# Fitting a Minibinder to a DUF1905 Protein

The binder covers a mixed surface on a DUF1905 domain-containing protein from a Chloroflexota bacterium. Strands and loops present valines and tyrosines bordered by arginines, while a helical region offers both acidic and basic side chains.

Target sequence: MSKRGDEEPAIDFEAELKPVRPGSKAAYVHVPAALASVFGSRARVPVRITLRGHSFLASLGPRGDGDFYVVVNEKMRKTAGVSAGDTVAMRIVRDDTPREVEPPPDLASALAGDPEAAVGWAKLPFSRRDEMVSWIESAKRTETRERRVETAVERLRTGARLR

Starting binder, a helical design of 80 residues: MRRRREEEEREEEEEEEAFRALISDYLAARPNDGSGPSPEEIREQLYDLRRNGFSPEDIPEFVQKILEDIRRFRRRRKRR

The two are predicted to dock like this:
Amino acid sequence: MSKRGDEEPAIDFEAELKPVRPGSKAAYVHVPAALASVFGSRARVPVRITLRGHSFLASLGPRGDGDFYVVVNEKMRKTAGVSAGDTVAMRIVRDDTPREVEPPPDLASALAGDPEAAVGWAKLPFSRRDEMVSWIESAKRTETRERRVETAVERLRTGARLR
Amino acid sequence: MRRRREEEEREEEEEEEAFRALISDYLAARPNDGSGPSPEEIREQLYDLRRNGFSPEDIPEFVQKILEDIRRFRRRRKRR
Repeated sequence: MSKRGDEEPAIDFEAELKPVRPGSKAAYVHVPAALASVFGSRARVPVRITLRGHSFLASLGPRGDGDFYVVVNEKMRKTAGVSAGDTVAMRIVRDDTPREVEPPPDLASALAGDPEAAVGWAKLPFSRRDEMVSWIESAKRTETRERRVETAVERLRTGARLR
Repeated sequence: MRRRREEEEREEEEEEEAFRALISDYLAARPNDGSGPSPEEIREQLYDLRRNGFSPEDIPEFVQKILEDIRRFRRRRKRR
């Protein structure tokens, strides 16, 4: 199963895809400490997961007791054809490749016109850049999206107060 | 149309405020002795959950267990 000269740490296992709570659109897979120990980390691990022949970038999130979880978000579930409650075969491989987020055109245009906001964007970690883009893109109405871009730029310009 | 926009904006603002409050609560729960995840690790974990579809309602239940486990993991002097 090697794709290169040196294999990255990887696991293959079967797990139930669990909803976070009844009715939740969020779902995850539990990863036992015995399996996750190959990654040699107690903290979040960037990974590539494969299920049903589809690969996705994800994170191995620590539970604090030595076990981990992997979120399998709605887009992943739809693409792979899986549902909460299914037992799925999953492969998890550590993937430290830097992750990039391309701002959508409206955010990119706003950043180009605001150097202080552009500096703020460049300083954000990946997960926060990605969450901001997802927040903007989830708007259903044009006016809501425009307001979210304006809010995002304001926060980036002022160094967004995040406690 | 105007009413629906106002309701969407209100709901989104409430969710954002709830999420920011969650971050604040988790940062306040950090041990003062330097054990446990750093503020940056907490923020990254919470944003990762949020961007992957966890609502502010989902996160407290799911992560409350994580915080309890982190505290137990860091209680080195209570080993038996």

All structures and binding outcomes here come from computation, not measurement. Each round makes one or more replacements in the binder's parent sequence, the best design so far.

## Charged and polar contacts along the helices

Problem: Binder Asp69, in helix 3, only grazes target Arg63, Gly64 and Asp65. What does D69A do?

Solution: The variant is less likely to bind, by the model, and is set aside. It has no reliable predicted placement, and the light original contacts do not explain the loss.

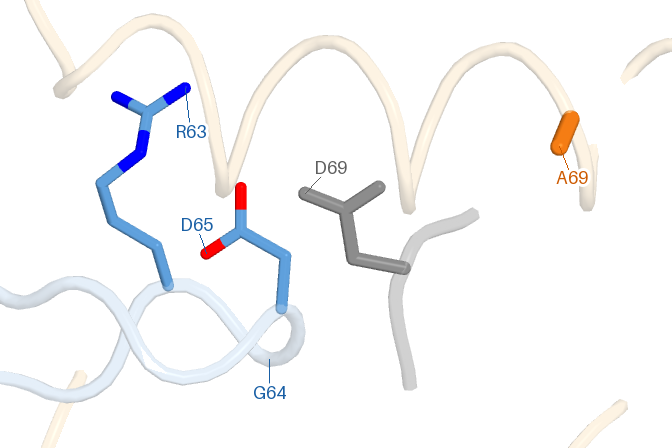
D69A laid onto the parent's pose near target Arg63, Gly64 and Asp65, with the old side chain gray, the new one orange and target residues blue. The close-ups each come from a single predicted structure, whose polar contacts are dashed; the description keeps to bonds found in a majority of the models.

Problem: Binder Asp48, in helix 2, brushes target Arg44 and Ser59. How does its neutral counterpart fare in D48N?

Solution: The replacement is predicted to destabilize the complex, so Asp48 stays. The asparagine brushes only target Ser59, suggesting that attraction to Arg44 is useful even without close contact.

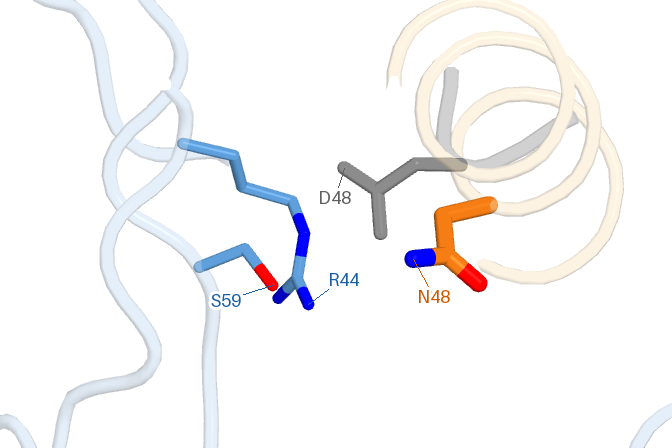
D48N beside target Arg44 and Ser59.

Problem: Binder Ile23 has no steady target contact, while Arg51 lies against target Ser127, Asp130 and Glu131, forming a salt bridge with Asp130. What follows from I23D/R51Y?

Solution: By the model, binding becomes less likely, and neither replacement is kept. Binder Tyr51 touches and hydrogen-bonds to target Asp130, while the new aspartate finds no partner. Losing the salt bridge may hurt, as may charging a hydrophobic position in helix 1; this round cannot separate them.

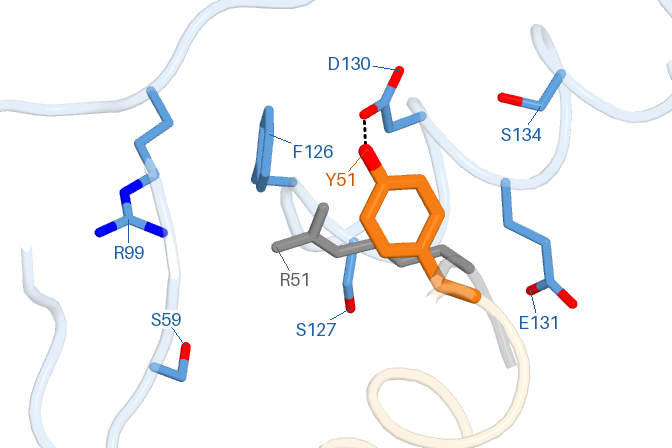
R51Y among target residues including Ser127, Asp130 and Glu131.

Problem: Binder Glu44, in helix 2, forms a salt bridge with target Arg44, rests on Pro125 and hydrogen-bonds to Ser127. What happens when E44D shortens it?

Solution: Predicted binding is about the same, and the parent sequence stands. The aspartate retains only the salt bridge, so the other contacts appear dispensable.

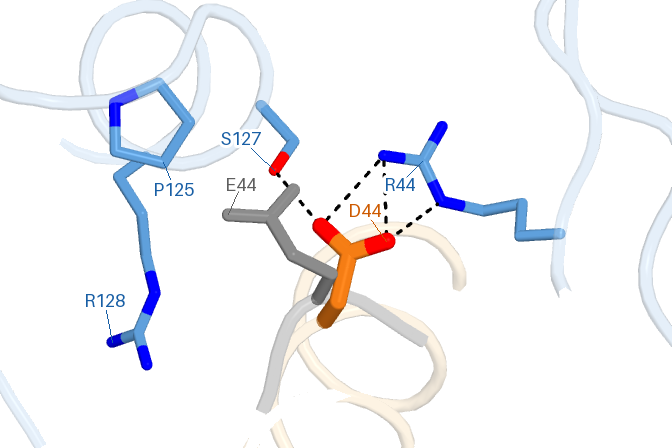
E44D with target Arg44, Pro125, Ser127 and Arg128.

Problem: Binder Glu9, in helix 1, forms a salt bridge with target Arg147. What does reversing its charge with E9R do?

Solution: The variant is about as likely to bind, by the model, and is not adopted. The new arginine sits near the like-charged target Arg147, but the binder shifts and gains contacts with target Tyr69, Ala26 and Arg21, which may compensate.

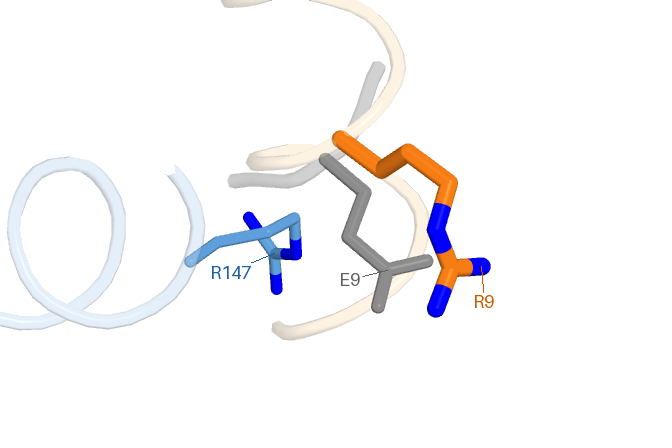
E9R near target Arg147, with the old binder laid onto the new pose.

Problem: Binder Asn52, in helix 2, sits against target Val71 and Asn73 and hydrogen-bonds to the latter. How does N52D compare?

Solution: The model makes it less likely to bind, so Asn52 remains. Aspartate keeps only the contact with target Val71. An amide can donate a hydrogen bond and a carboxylate cannot, which may be why target Asn73 is released.

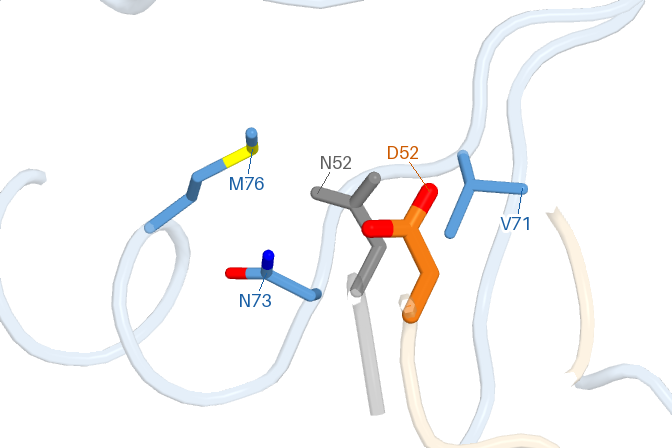
N52D with target Val71, Asn73 and Met76.

Problem: Binder Arg20, in helix 1, lies close to target Arg155. What is the effect of R20Q?

Solution: It is predicted to stabilize the complex and enters the parent sequence. The glutamine has no steady target contact, so relief of charge repulsion is a plausible cause. The pose also shifts, and binder Glu12 trades its salt bridge with target Arg148 for contacts with Ala139, Thr144 and the Arg141 backbone.

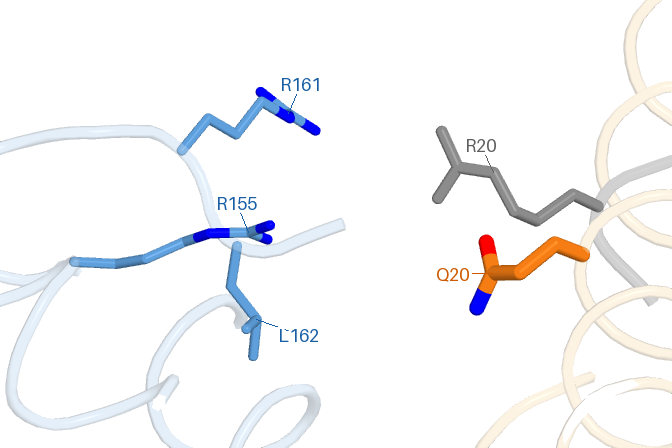
R20Q near target Arg155, Arg161 and Leu162.

## The target's strands and helical region

Problem: In the new parent sequence, binder Gln45 in helix 2 rests on target Pro62, and binder Phe73 in helix 3 has no steady partner. What does Q45D/F73Y bring?

Solution: The variant is more likely to bind, by the model, and both replacements carry forward. Binder Asp45 forms salt bridges with target Arg44 and Arg63, and touches and hydrogen-bonds to Tyr69. Binder Tyr73 settles against target His30 and Pro32. Charge pairing and aromatic packing could each help, but neither is tested alone.

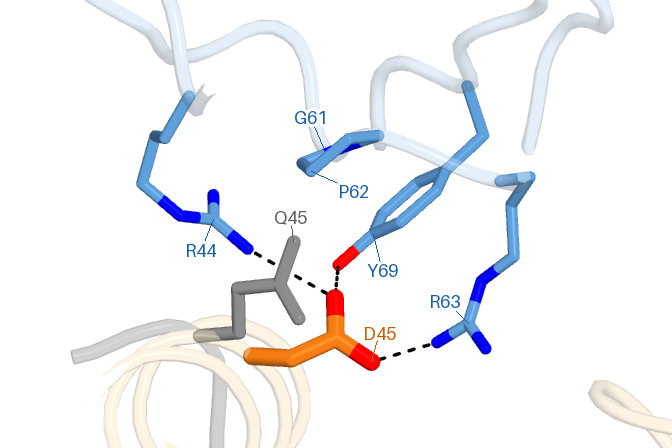
Q45D among target Arg44, Pro62, Arg63 and Tyr69.

Problem: In helix 2, binder Pro39 makes no lasting target contact, and Tyr47 leans on target Glu131. How does P39E/Y47V fare?

Solution: The pair is predicted to destabilize the complex greatly and is dropped. Binder Glu39 pairs with target Arg128, and Val47 meets target Asp130 and Glu131. However, the pose shifts, costing binder Asp45 its bonds to target Arg63 and Tyr69, and binder Phe62 its contact with target Val20. The local gains may come at the expense of the wider fit.

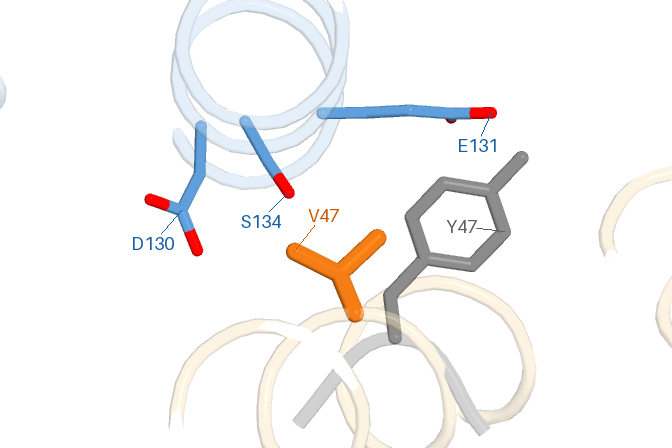
Y47V beside target Asp130, Glu131 and Ser134.

Problem: In helix 1, binder Glu12 again has its salt bridge with target Arg148, while binder Glu15 has no steady partner. What does E12D/E15D change?

Solution: Predicted stability stays about level, so the parent sequence is retained. Binder Asp12 nestles against target Ala139, Lys140 and Thr144 and makes new hydrogen bonds, while binder Asp15 grazes target Lys140. These contacts may simply offset the lost salt bridge.

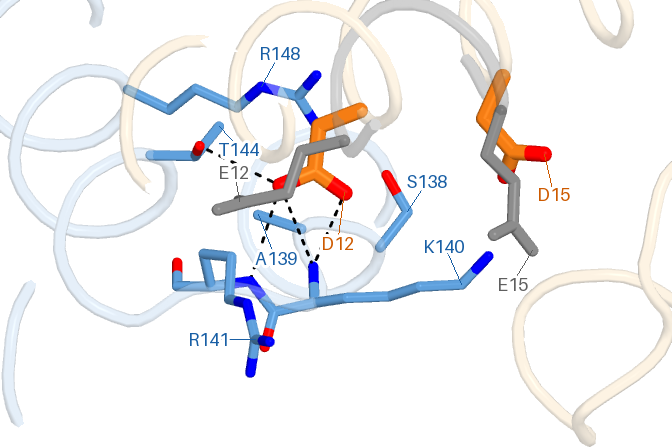
E12D/E15D near target Ala139, Lys140, Arg141, Thr144 and Arg148.

## The binder's loop and surrounding helices

Problem: Binder Ser55, in the loop between helices 2 and 3, lightly touches target Arg21. What does an acid do here, in S55D?

Solution: By the model, the variant is far less likely to bind, and Ser55 stays. No trustworthy pose emerges, so contacts cannot explain the result. A nearby arginine is evidently no guarantee that an acid will suit.

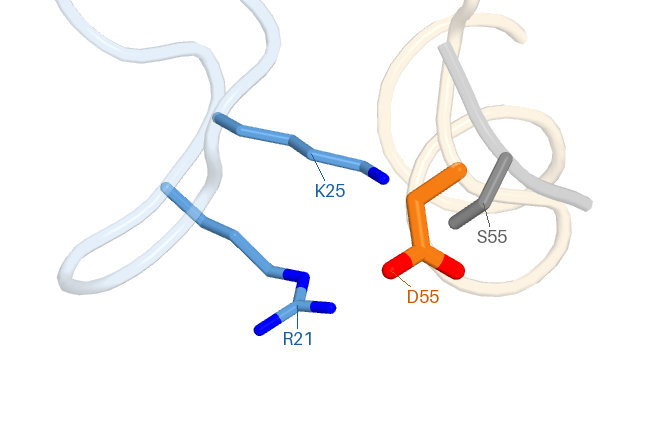
S55D with target Arg21 and Lys25.

Problem: Binder Asn52 still engages target Val71 and Asn73, and binder Arg74 in helix 3 forms a salt bridge with target Asp67. What comes of N52S/R74K?

Solution: A large destabilization is predicted, and the pair is discarded. The serine touches only target Val71, the lysine has no steady partner, and binder Asp45 loses its bonds to target Arg63 and Tyr69. Serine, like aspartate earlier, misses target Asn73, perhaps for lack of reach, though either replacement could drive the loss.

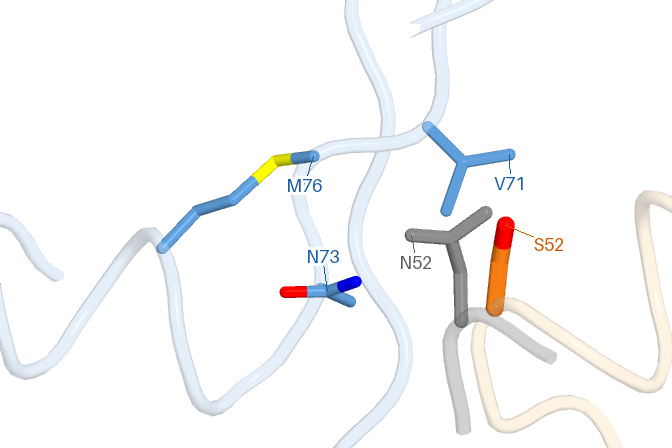
N52S beside target Val71, Asn73 and Met76.

Problem: Binder Leu49, in helix 2, lies against target Tyr69. How does lysine serve in L49K?

Solution: This design is less likely to bind, by the model, so leucine is kept. The lysine touches and hydrogen-bonds to target Tyr69, but the pose shifts and binder Asp45 loses its bridge to target Arg63. A positive charge probably fits poorly on this arginine-bordered aromatic patch.

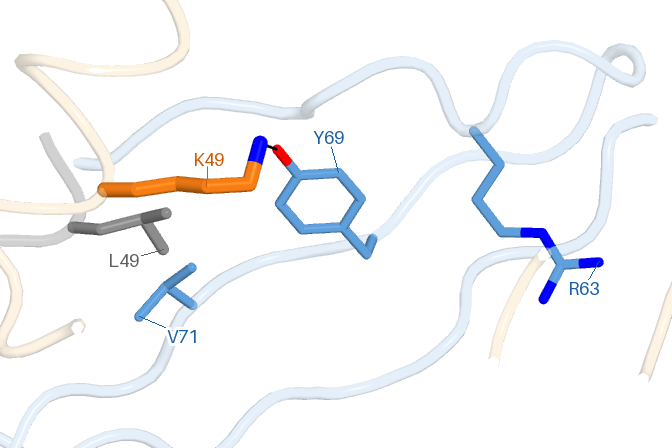
L49K with target Arg63, Tyr69 and Val71.

Problem: Binder Glu12 pairs with target Arg148, and binder Glu40 in helix 2 skims target Arg128. What results from E12S/E40D?

Solution: Binding becomes much less likely, by the model, and the parent sequence holds. The serine only brushes target Ser138 and Arg148, the new aspartate has no steady contact, and binder Asp45 loses its bonds to target Arg63 and Tyr69. Since aspartate is tolerated at binder position 12, losing that charge may matter, but E40D could contribute.

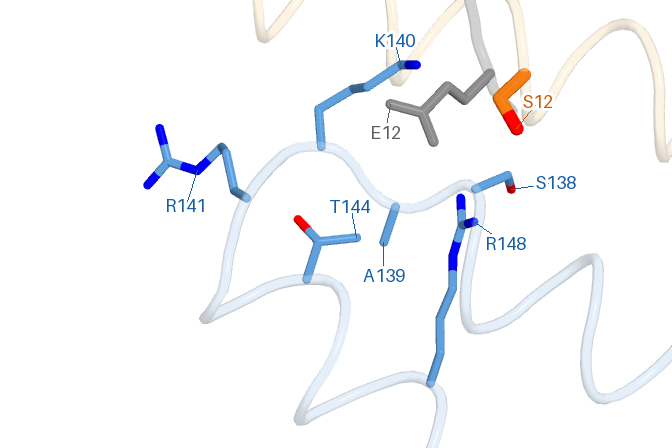
E12S among target residues including Ser138, Thr144 and Arg148.

Problem: Binder Phe54, in the loop, nestles against target Val20, Ala26 and Val71. What does the larger ring of F54W do?

Solution: Predicted binding is essentially unchanged, and Phe54 remains. Tryptophan keeps those contacts and adds target Tyr28, while a shift in pose brings gains and losses that may cancel. Binder Asp45 loses its bonds to target Arg63 and Tyr69 here too, so that loss alone cannot explain the earlier setbacks.

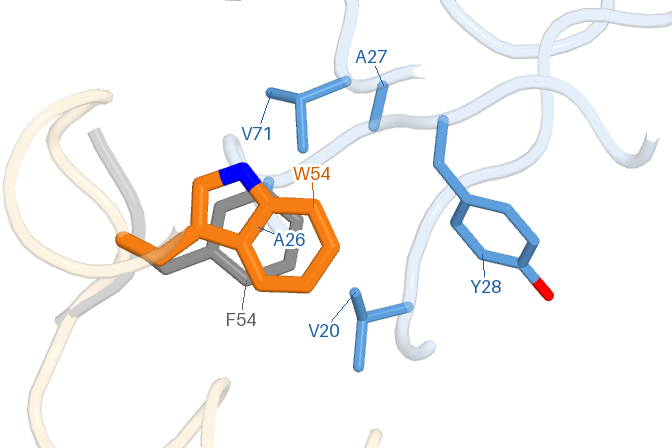
F54W against target Val20, Ala26, Tyr28 and Val71.

## The whole interface

The best design carries R20Q/Q45D/F73Y and is far more likely to bind than the starting design, by the model, with a confidently predicted interface.

Final sequence: MRRRREEEEREEEEEEEAFQALISDYLAARPNDGSGPSPEEIREDLYDLRRNGFSPEDIPEFVQKILEDIRRYRRRRKRR

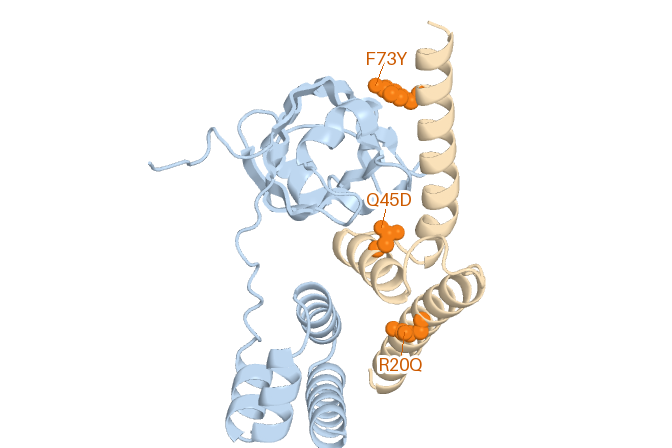
The final complex, with the target pale blue, the binder pale orange and side chains that differ from the start as orange spheres.

The predictions favor hydrophobic side chains at binder positions 49, 54, 62 and 66, covering target Val20, Tyr28, Tyr69 and Val71. Position 54 accepts phenylalanine or tryptophan, while the case for Phe62 and Ile66 rests on contacts alone.

Around this core, they favor binder acids at 45 and 48 near target Arg44 and Arg63, asparagine at 52 for target Asn73, and tyrosine at 73 against target His30 and Pro32, with binder Asp45 and Tyr73 supported only as a pair. Toward the target's helices, they favor neutral glutamine at binder position 20 and, less certainly, an acid at 12 and arginine at 51.

On the binder, the predictions argue against positive charge at 20 or 49, aspartate at 52 or 55, removing the acid at 48 or 69, and the combination P39E/Y47V. A new salt bridge or hydrogen bond appears worthwhile only when the rest of the interface still fits.